The target is Arabidopsis thaliana Mediator of RNA polymerase II transcription subunit 18 (MED18).

Target sequence: MSMECVVQGIIETQHVEALEILLQGLCGVQRERLRVHELCLRSGPNLGVVSSEVRLLCDLDQPEPTWTVKHVGGAMRGAGADQISVLVRNMIESKVSKNALRMFYALGYKLDHELLKVGFAFHFQRTAHISVSVSSVNKMPKVHAIDEAVPVTPGMQIVDVTAPATSENYSEVAAAVSSFCEFLAPLVHLSKPSISTGVVPTAAAAAASLMSDGGGTTL

Starting antibody Fv, numbered sequentially along each chain: VH: QVQLVQSGAEVKKPGASVKVSCKASGYTFKFYAMNWMRQAPGQGLEWMGFINAQTGLPMYADKFQGRVTFTLDTSISTAYMELSRLRSDDTAVYYCARDDIFSLYFDYWGQGTLVTVSS VL: DVVMTQSPLSLPVTLGQPASISCRSSQSLVMDDGNTGLHWYLQKPGQSPQLLIYKVSNRDSGVPDRFSGSGSGTDFTLKISRVEAEDVGVYYCMQSTEVPYTFGQGTKLEIK

In silico complex, binder last:
Amino acid sequence: MSMECVVQGIIETQHVEALEILLQGLCGVQRERLRVHELCLRSGPNLGVVSSEVRLLCDLDQPEPTWTVKHVGGAMRGAGADQISVLVRNMIESKVSKNALRMFYALGYKLDHELLKVGFAFHFQRTAHISVSVSSVNKMPKVHAIDEAVPVTPGMQIVDVTAPATSENYSEVAAAVSSFCEFLAPLVHLSKPSISTGVVPTAAAAAASLMSDGGGTTL
Amino acid sequence: QVQLVQSGAEVKKPGASVKVSCKASGYTFKFYAMNWMRQAPGQGLEWMGFINAQTGLPMYADKFQGRVTFTLDTSISTAYMELSRLRSDDTAVYYCARDDIFSLYFDYWGQGTLVTVSS
Amino acid sequence: DVVMTQSPLSLPVTLGQPASISCRSSQSLVMDDGNTGLHWYLQKPGQSPQLLIYKVSNRDSGVPDRFSGSGSGTDFTLKISRVEAEDVGVYYCMQSTEVPYTFGQGTKLEIK
Repeated sequence: MSMECVVQGIIETQHVEALEILLQGLCGVQRERLRVHELCLRSGPNLGVVSSEVRLLCDLDQPEPTWTVKHVGGAMRGAGADQISVLVRNMIESKVSKNALRMFYALGYKLDHELLKVGFAFHFQRTAHISVSVSSVNKMPKVHAIDEAVPVTPGMQIVDVTAPATSENYSEVAAAVSSFCEFLAPLVHLSKPSISTGVVPTAAAAAASLMSDGGGTTL
Repeated sequence: QVQLVQSGAEVKKPGASVKVSCKASGYTFKFYAMNWMRQAPGQGLEWMGFINAQTGLPMYADKFQGRVTFTLDTSISTAYMELSRLRSDDTAVYYCARDDIFSLYFDYWGQGTLVTVSS
Repeated sequence: DVVMTQSPLSLPVTLGQPASISCRSSQSLVMDDGNTGLHWYLQKPGQSPQLLIYKVSNRDSGVPDRFSGSGSGTDFTLKISRVEAEDVGVYYCMQSTEVPYTFGQGTKLEIK
């Protein structure tokens, strides 16, 4: 079963350069530019029933925009989850065509919210493949109006650390992510997203999380 | 086919310890948690805690903290529950049951192990 | 601890008639992912418990469709549309939203 391990944190924009230098030293590879339009879709719920959630991601930093779908499933819960320092959740990711949005609408999904993420990412291989992104999260005042996007949290940026995992190795991947976070601890505190295990939060939930403890949204 | 087979009935004196085994088959042992419940004669079910078969980390219900120990032998897909300083009100049928760490319900149960504590 | 209260505790039913079991929790069982951690088990005479219904209304594999679960928040119901002889036993609701996991007292279903 496909899973991922996730931690998040926030950093003041003034400290991003120091973090980038640290990541460059740790990862030993070129940084990637990050410019991603993220659409969160939810199936039409019945009264009182939670529907499924899908994220469509469009990578705008490509000559031809490429599309990815993320199905985010349930997270590890209860006291077992409290024993693991990262969020472990079911997640399936696939490349798709630009027609995927139309297909999900035809299946009865509706746009819940959308975000524009702008920043950079590093990828490196240790015992796990770890991806780190540092980005501003921006919302559009009007549907799909990317050029009108405004920061959700001016002066702050989101740090996401993710690693793919499976039912066979999630504890090993979790340990690798946790160990990696120790190297970043002088500049950023990284912890489990605190809003909703396994569910990608709304823009309102993202704002509330940033005000509470810096957990932030799953990007 | 998923199966949980527990060790046989035990008769113990107060103050002794008992160790109940639960051997799993028909699935990948380390993907699940093993829970332990007990049921006193004529009574309902009581959750005692669990152990995650991948991490080896146990969680004990507060009532049993300090008296119960959960362990594993992953080489034979077996979970163990040891209860110490037994007293007569520990007389019960003890069950193992697996859960998926995401869903937190018990889809397969062992057949139960009667532990009788009497002087 | 979350207290789970079942009613009735004893339920004599005529074969072929419907049966309904209530389960009430001392707090909401809705988890932060929107799922509800309420499950139903049947313990037949001389057997270990077996899963019937998970997450309020989902039948486990092999459970007949005469069993249905419903409810939300703190109030839940298990229904059997036509009771058969094999349905005899003790029915338990369980919550797994909060540690420690807790069970209702049980409802003993008998054929009168």

All structures and binding changes here are computed by a structure prediction model, not measured.

## Design 1: L:Asp33Trp

Problem: Does L:Asp33Trp, in CDR-L1, improve the starting antibody? (H: and L: mark its heavy and light chains; target residues have no prefix.)

Solution: It scores below the start, which remains the incumbent. A small acid becomes a bulky aromatic, but neither version is placed reliably enough for contacts to explain the drop.

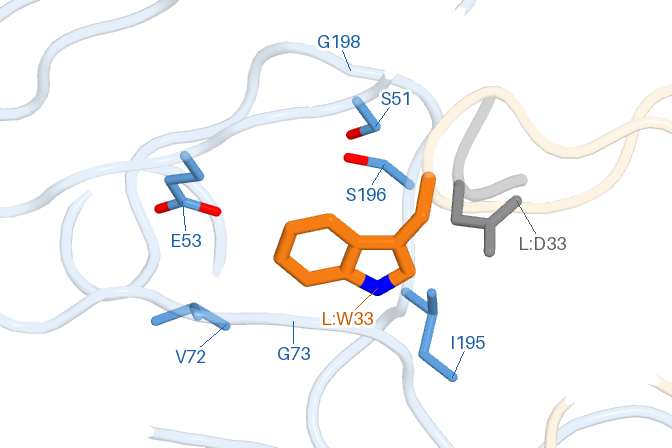
L:Asp33Trp near Ile195 and Ser196, with the old side chain gray, the new one orange and target residues blue. In every panel, a dashed line is a polar contact in that particular model; the discussion ignores those that don't recur across predictions.

## Design 2: L:Gly37Arg

Problem: What does L:Gly37Arg do further along CDR-L1?

Solution: Predicted binding weakens. Arginine adds length and positive charge, but with the docking still uncertain, the cause is unclear.

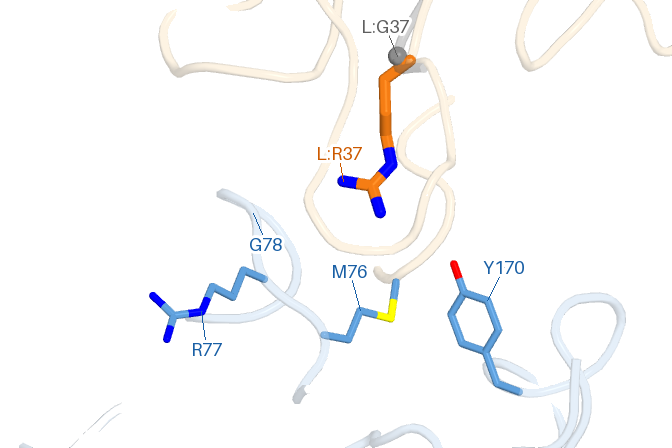
L:Gly37Arg with Met76, Arg77 and Tyr170, the old binder overlaid on the new pose.

## Design 3: L:Gly37Leu

Problem: How does L:Gly37Leu fare at the same position?

Solution: It scores far above the start and becomes the incumbent. The antibody now docks convincingly, yet L:Leu37 makes no consistent target contact, so direct interactions do not explain the gain. Leucine may support the loop's shape in a way that flexible glycine and charged arginine cannot.

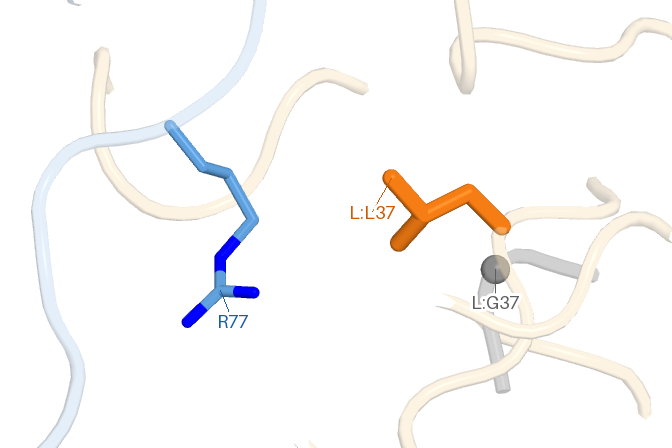
L:Gly37Leu shown with Arg77.

## Design 4: H:Asn52Met and L:Leu37Trp

Problem: What happens when H:Asn52Met in CDR-H2 accompanies L:Leu37Trp?

Solution: The pair scores below the incumbent. H:Asn52 hydrogen-bonds to Tyr170 beforehand, while the variant has no dependable placement. Either losing that polar amide or crowding CDR-L1 could be responsible.

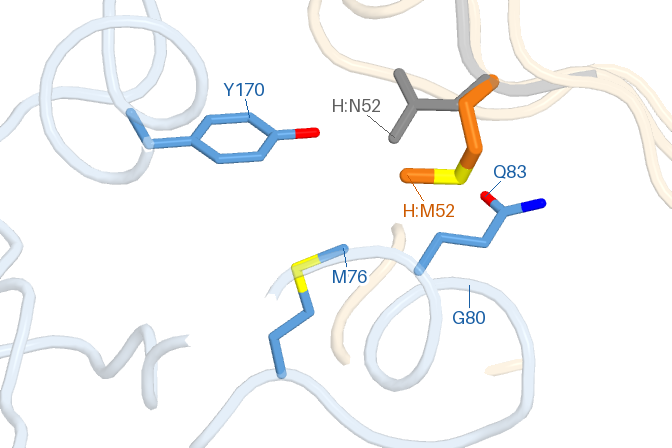
H:Asn52Met with Met76, Gln83 and Tyr170.

## Design 5: H:Asn52Ser

Problem: Does a smaller polar residue, through H:Asn52Ser alone, suit this position?

Solution: This design is predicted to bind far more weakly, and its docking is uncertain. Serine can form hydrogen bonds, but may be too short to reach Tyr170 as asparagine does.

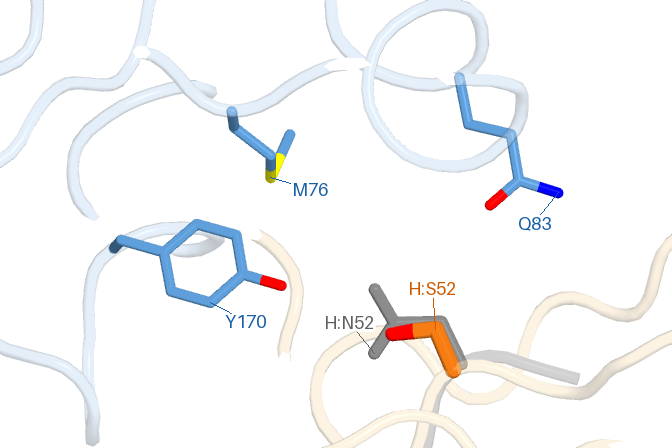
H:Asn52Ser with Met76, Gln83 and Tyr170.

## Design 6: H:Asn52His

Problem: What about a larger polar residue, with H:Asn52His?

Solution: It scores far below the incumbent, again without a settled orientation. Polarity alone seems insufficient: the bond to Tyr170 probably depends on asparagine's particular reach and geometry. H:Asn52 stays.

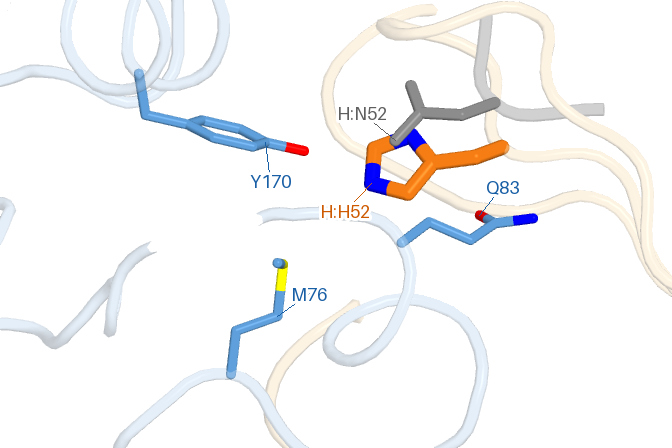
H:Asn52His with Met76, Gln83 and Tyr170.

## Design 7: H:Ile101Met and L:Asp32Glu

Problem: How do H:Ile101Met in CDR-H3 and L:Asp32Glu in CDR-L1 fare together?

Solution: Predicted binding is much tighter, and both edits carry forward. H:Ile101 lies against Met76 and Tyr170; methionine keeps the Met76 contact, and its backbone hydrogen-bonds to that of Arg77. L:Glu32 rests against Ile195, giving up aspartate's salt bridge to Arg77.

Nearby, the H:Phe102 backbone gains a hydrogen bond to Arg77, L:Asn35 meets that same arginine, and L:Asp33 reaches Ile195. Unbranched methionine may let CDR-H3 settle closer, though neither edit can be credited alone.

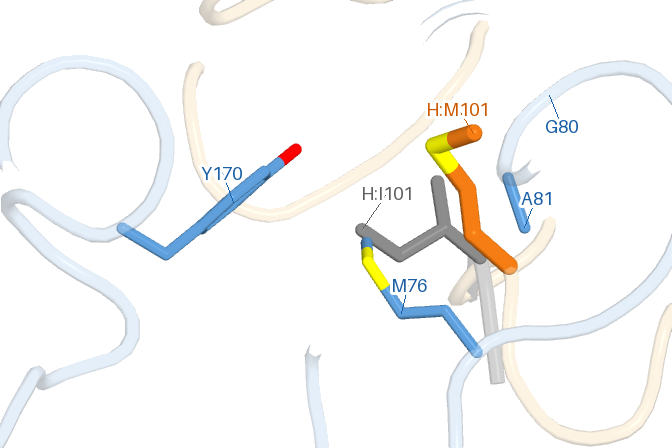
H:Ile101Met with Met76, Gly80, Ala81 and Tyr170.

## Design 8: H:Gln54Met

Problem: What follows from H:Gln54Met, a similarly sized replacement in CDR-H2?

Solution: The variant scores far below the incumbent. H:Gln54 hydrogen-bonds to the backbones of Ser167, Tyr170 and Ser171, and to the Ser171 side chain. Methionine has no amide to sustain this network, which likely explains why the docking becomes unreliable.

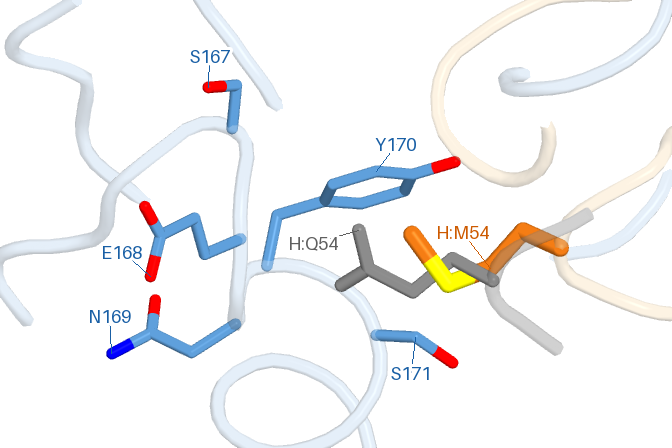
H:Gln54Met beside the stretch from Ser167 to Ser171.

## Design 9: L:Glu32Leu

Problem: Does L:Glu32Leu, exchanging an acid for a hydrophobe, help CDR-L1?

Solution: No, it is predicted to bind more weakly. Packing against Ile195 gives way to a bond between the leucine and Thr197 backbones, and the H:Lys30 salt bridge to Glu168 disappears. That change in the other chain suggests a shift in how the antibody sits.

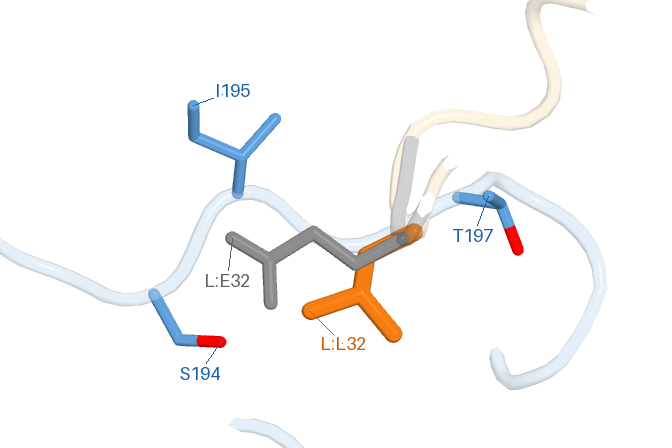
L:Glu32Leu with Ser194, Ile195 and Thr197.

## Design 10: H:Phe31Thr and L:Asp33Trp

Problem: What comes of combining H:Phe31Thr in CDR-H1 with L:Asp33Trp?

Solution: Predicted binding falls sharply. In the incumbent, H:Phe31 touches Met1, Ser167 and Glu168, while L:Asp33 forms a salt bridge with Arg77 and contacts Ile195. The variant cannot be placed with confidence. Losing the charge pair is a plausible cause, and L:Asp33Trp also scores lower in Design 1, but threonine's share is unknown.

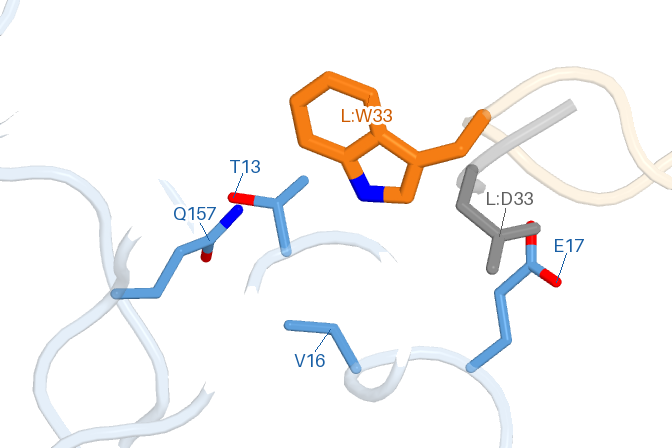
L:Asp33Trp with Thr13, Val16, Glu17 and Gln157, the old binder overlaid on the new pose.

## Design 11: H:Phe31Ser and L:Met31Tyr

Problem: How does H:Phe31Ser fare alongside L:Met31Tyr in CDR-L1?

Solution: The pair scores above the incumbent and replaces it. H:Ser31 trades phenylalanine's broader packing for hydrogen bonds to the backbone and side chain of Ser167. Where L:Met31 only grazes Arg77, tyrosine lies against it and hydrogen-bonds to the Gly78 backbone.

New packing also joins H:Thr28 to Glu168, H:Gln54 to Asn169 and H:Met101 to Tyr170. Either new hydroxyl could contribute to the gain. The H:Lys30 salt bridge to Glu168 is lost here too, so it appears dispensable.

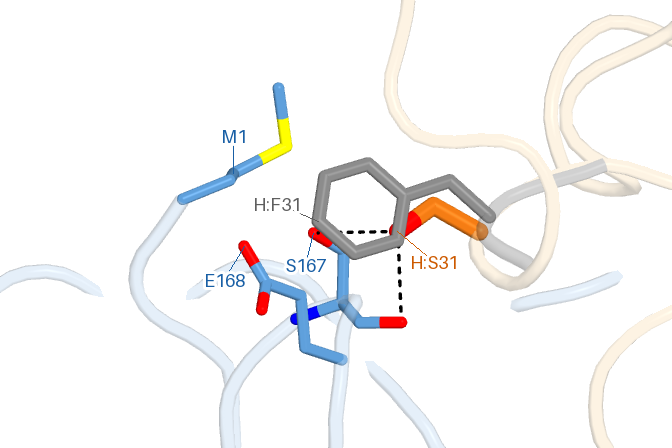
H:Phe31Ser with Met1, Ser167 and Glu168.

## Design 12: H:Lys30Tyr and H:Phe50Glu

Problem: What do H:Lys30Tyr in CDR-H1 and H:Phe50Glu in CDR-H2 do together?

Solution: They score below the incumbent. Tyrosine still touches Glu168 but lacks lysine's hydrogen bond to its backbone. H:Phe50 covers Ala79 and Gly80, whereas glutamate contacts Gly78 and Ala79, bonding to the latter's backbone.

H:Asn52 gains contacts with Ala79 and Gly80, but H:Ser31 loses a bond to Ser167, H:Phe102 its bond to Arg77, and H:Leu57 its packing against Gln83. Placing a charge against this uncharged patch may be costly, although the edits are not separated.

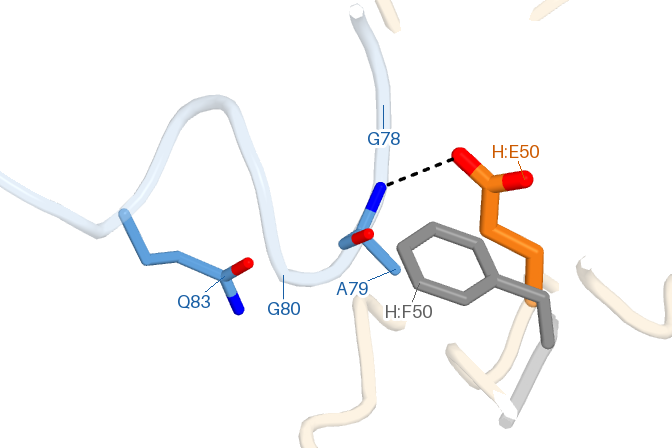
H:Phe50Glu with Gly78, Ala79, Gly80 and Gln83.

## Design 13: H:Pro58Tyr

Problem: How does CDR-H2 respond to H:Pro58Tyr?

Solution: Predicted binding is essentially unchanged, and the incumbent stays. Both residues hydrogen-bond to Gln83 through their own backbone, which probably makes the side chain less important.

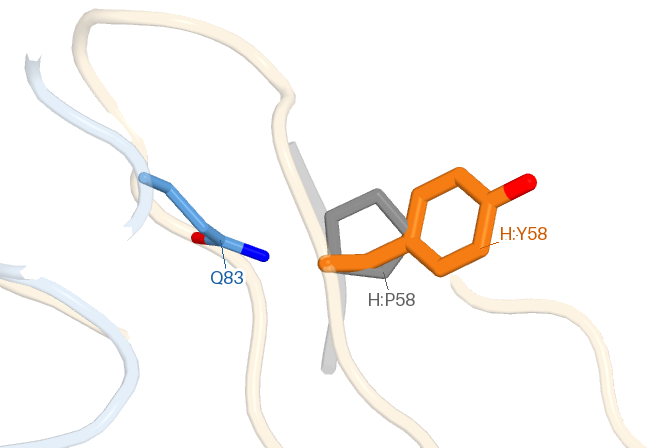
H:Pro58Tyr beside Gln83.

## Design 14: H:Gln54Phe

Problem: Does an aromatic ring, introduced by H:Gln54Phe, suit CDR-H2?

Solution: This design scores far below the incumbent. Phenylalanine lies against Ile84, Ser171 and Ala174, but glutamine's hydrogen bonds are gone. Neighbors rearrange: H:Ser31 gains contacts with Tyr170 and loses a bond to Ser167, while H:Thr28 and H:Lys30 stop packing against Glu168. As with methionine, a hydrophobic side chain seems a poor substitute for the amide.

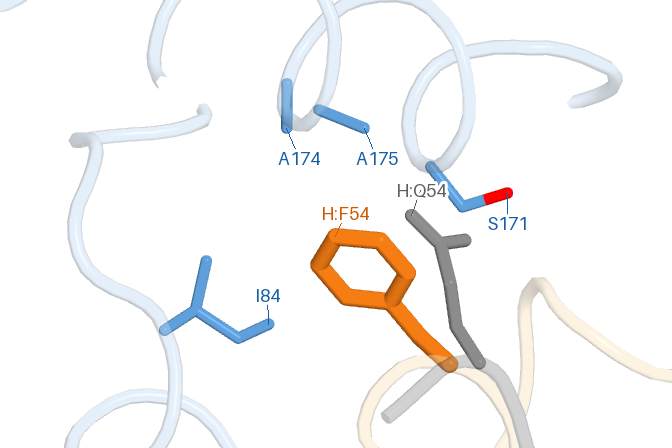
H:Gln54Phe with Ile84, Ser171 and Ala174, the old binder overlaid on the new pose.

## What MED18 wants from a binder

Design 11 is the best overall and is predicted to bind far more tightly than the start. It carries H:Phe31Ser, H:Ile101Met, L:Met31Tyr, L:Asp32Glu and L:Gly37Leu.

Final sequence: VH: QVQLVQSGAEVKKPGASVKVSCKASGYTFKSYAMNWMRQAPGQGLEWMGFINAQTGLPMYADKFQGRVTFTLDTSISTAYMELSRLRSDDTAVYYCARDDMFSLYFDYWGQGTLVTVSS VL: DVVMTQSPLSLPVTLGQPASISCRSSQSLVYEDGNTLLHWYLQKPGQSPQLLIYKVSNRDSGVPDRFSGSGSGTDFTLKISRVEAEDVGVYYCMQSTEVPYTFGQGTKLEIK

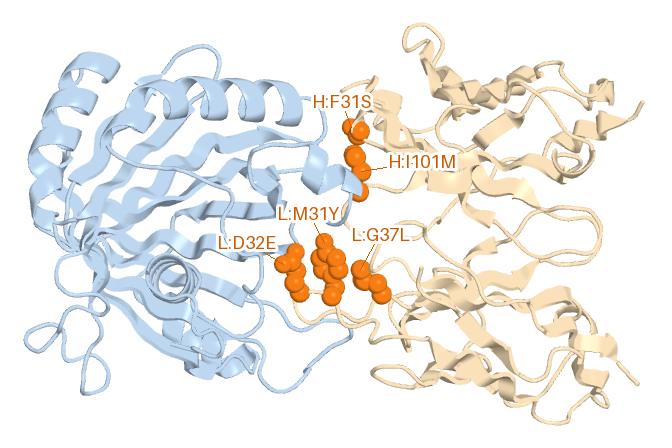
The final complex, with MED18 pale blue, the antibody pale orange and side chains that differ from the start as orange spheres.

Along Ser167 to Ser171, the predictions favor precisely fitted polar side chains: amides at H:Gln54 and H:Asn52, and probably a small hydroxyl at H:Ser31. Around Met76 to Gly80, they favor hydrophobic packing from H:Met101 and H:Phe50, with aromatic L:Tyr31 and acidic L:Asp33 meeting Arg77, and L:Glu32 reaching nearby Ile195. Several of these preferences rest on paired edits. H:Phe102, never varied, fills a broad patch formed by Met3, Gly74 to Met76 and Val88 to Asn90.

The predictions also strongly favor L:Leu37, apparently for indirect support, and tolerate tyrosine in place of H:Pro58. They disfavor hydrophobic replacements for H:Gln54, L:Glu32 or L:Asp33, resizing H:Asn52, and arginine in place of L:Leu37.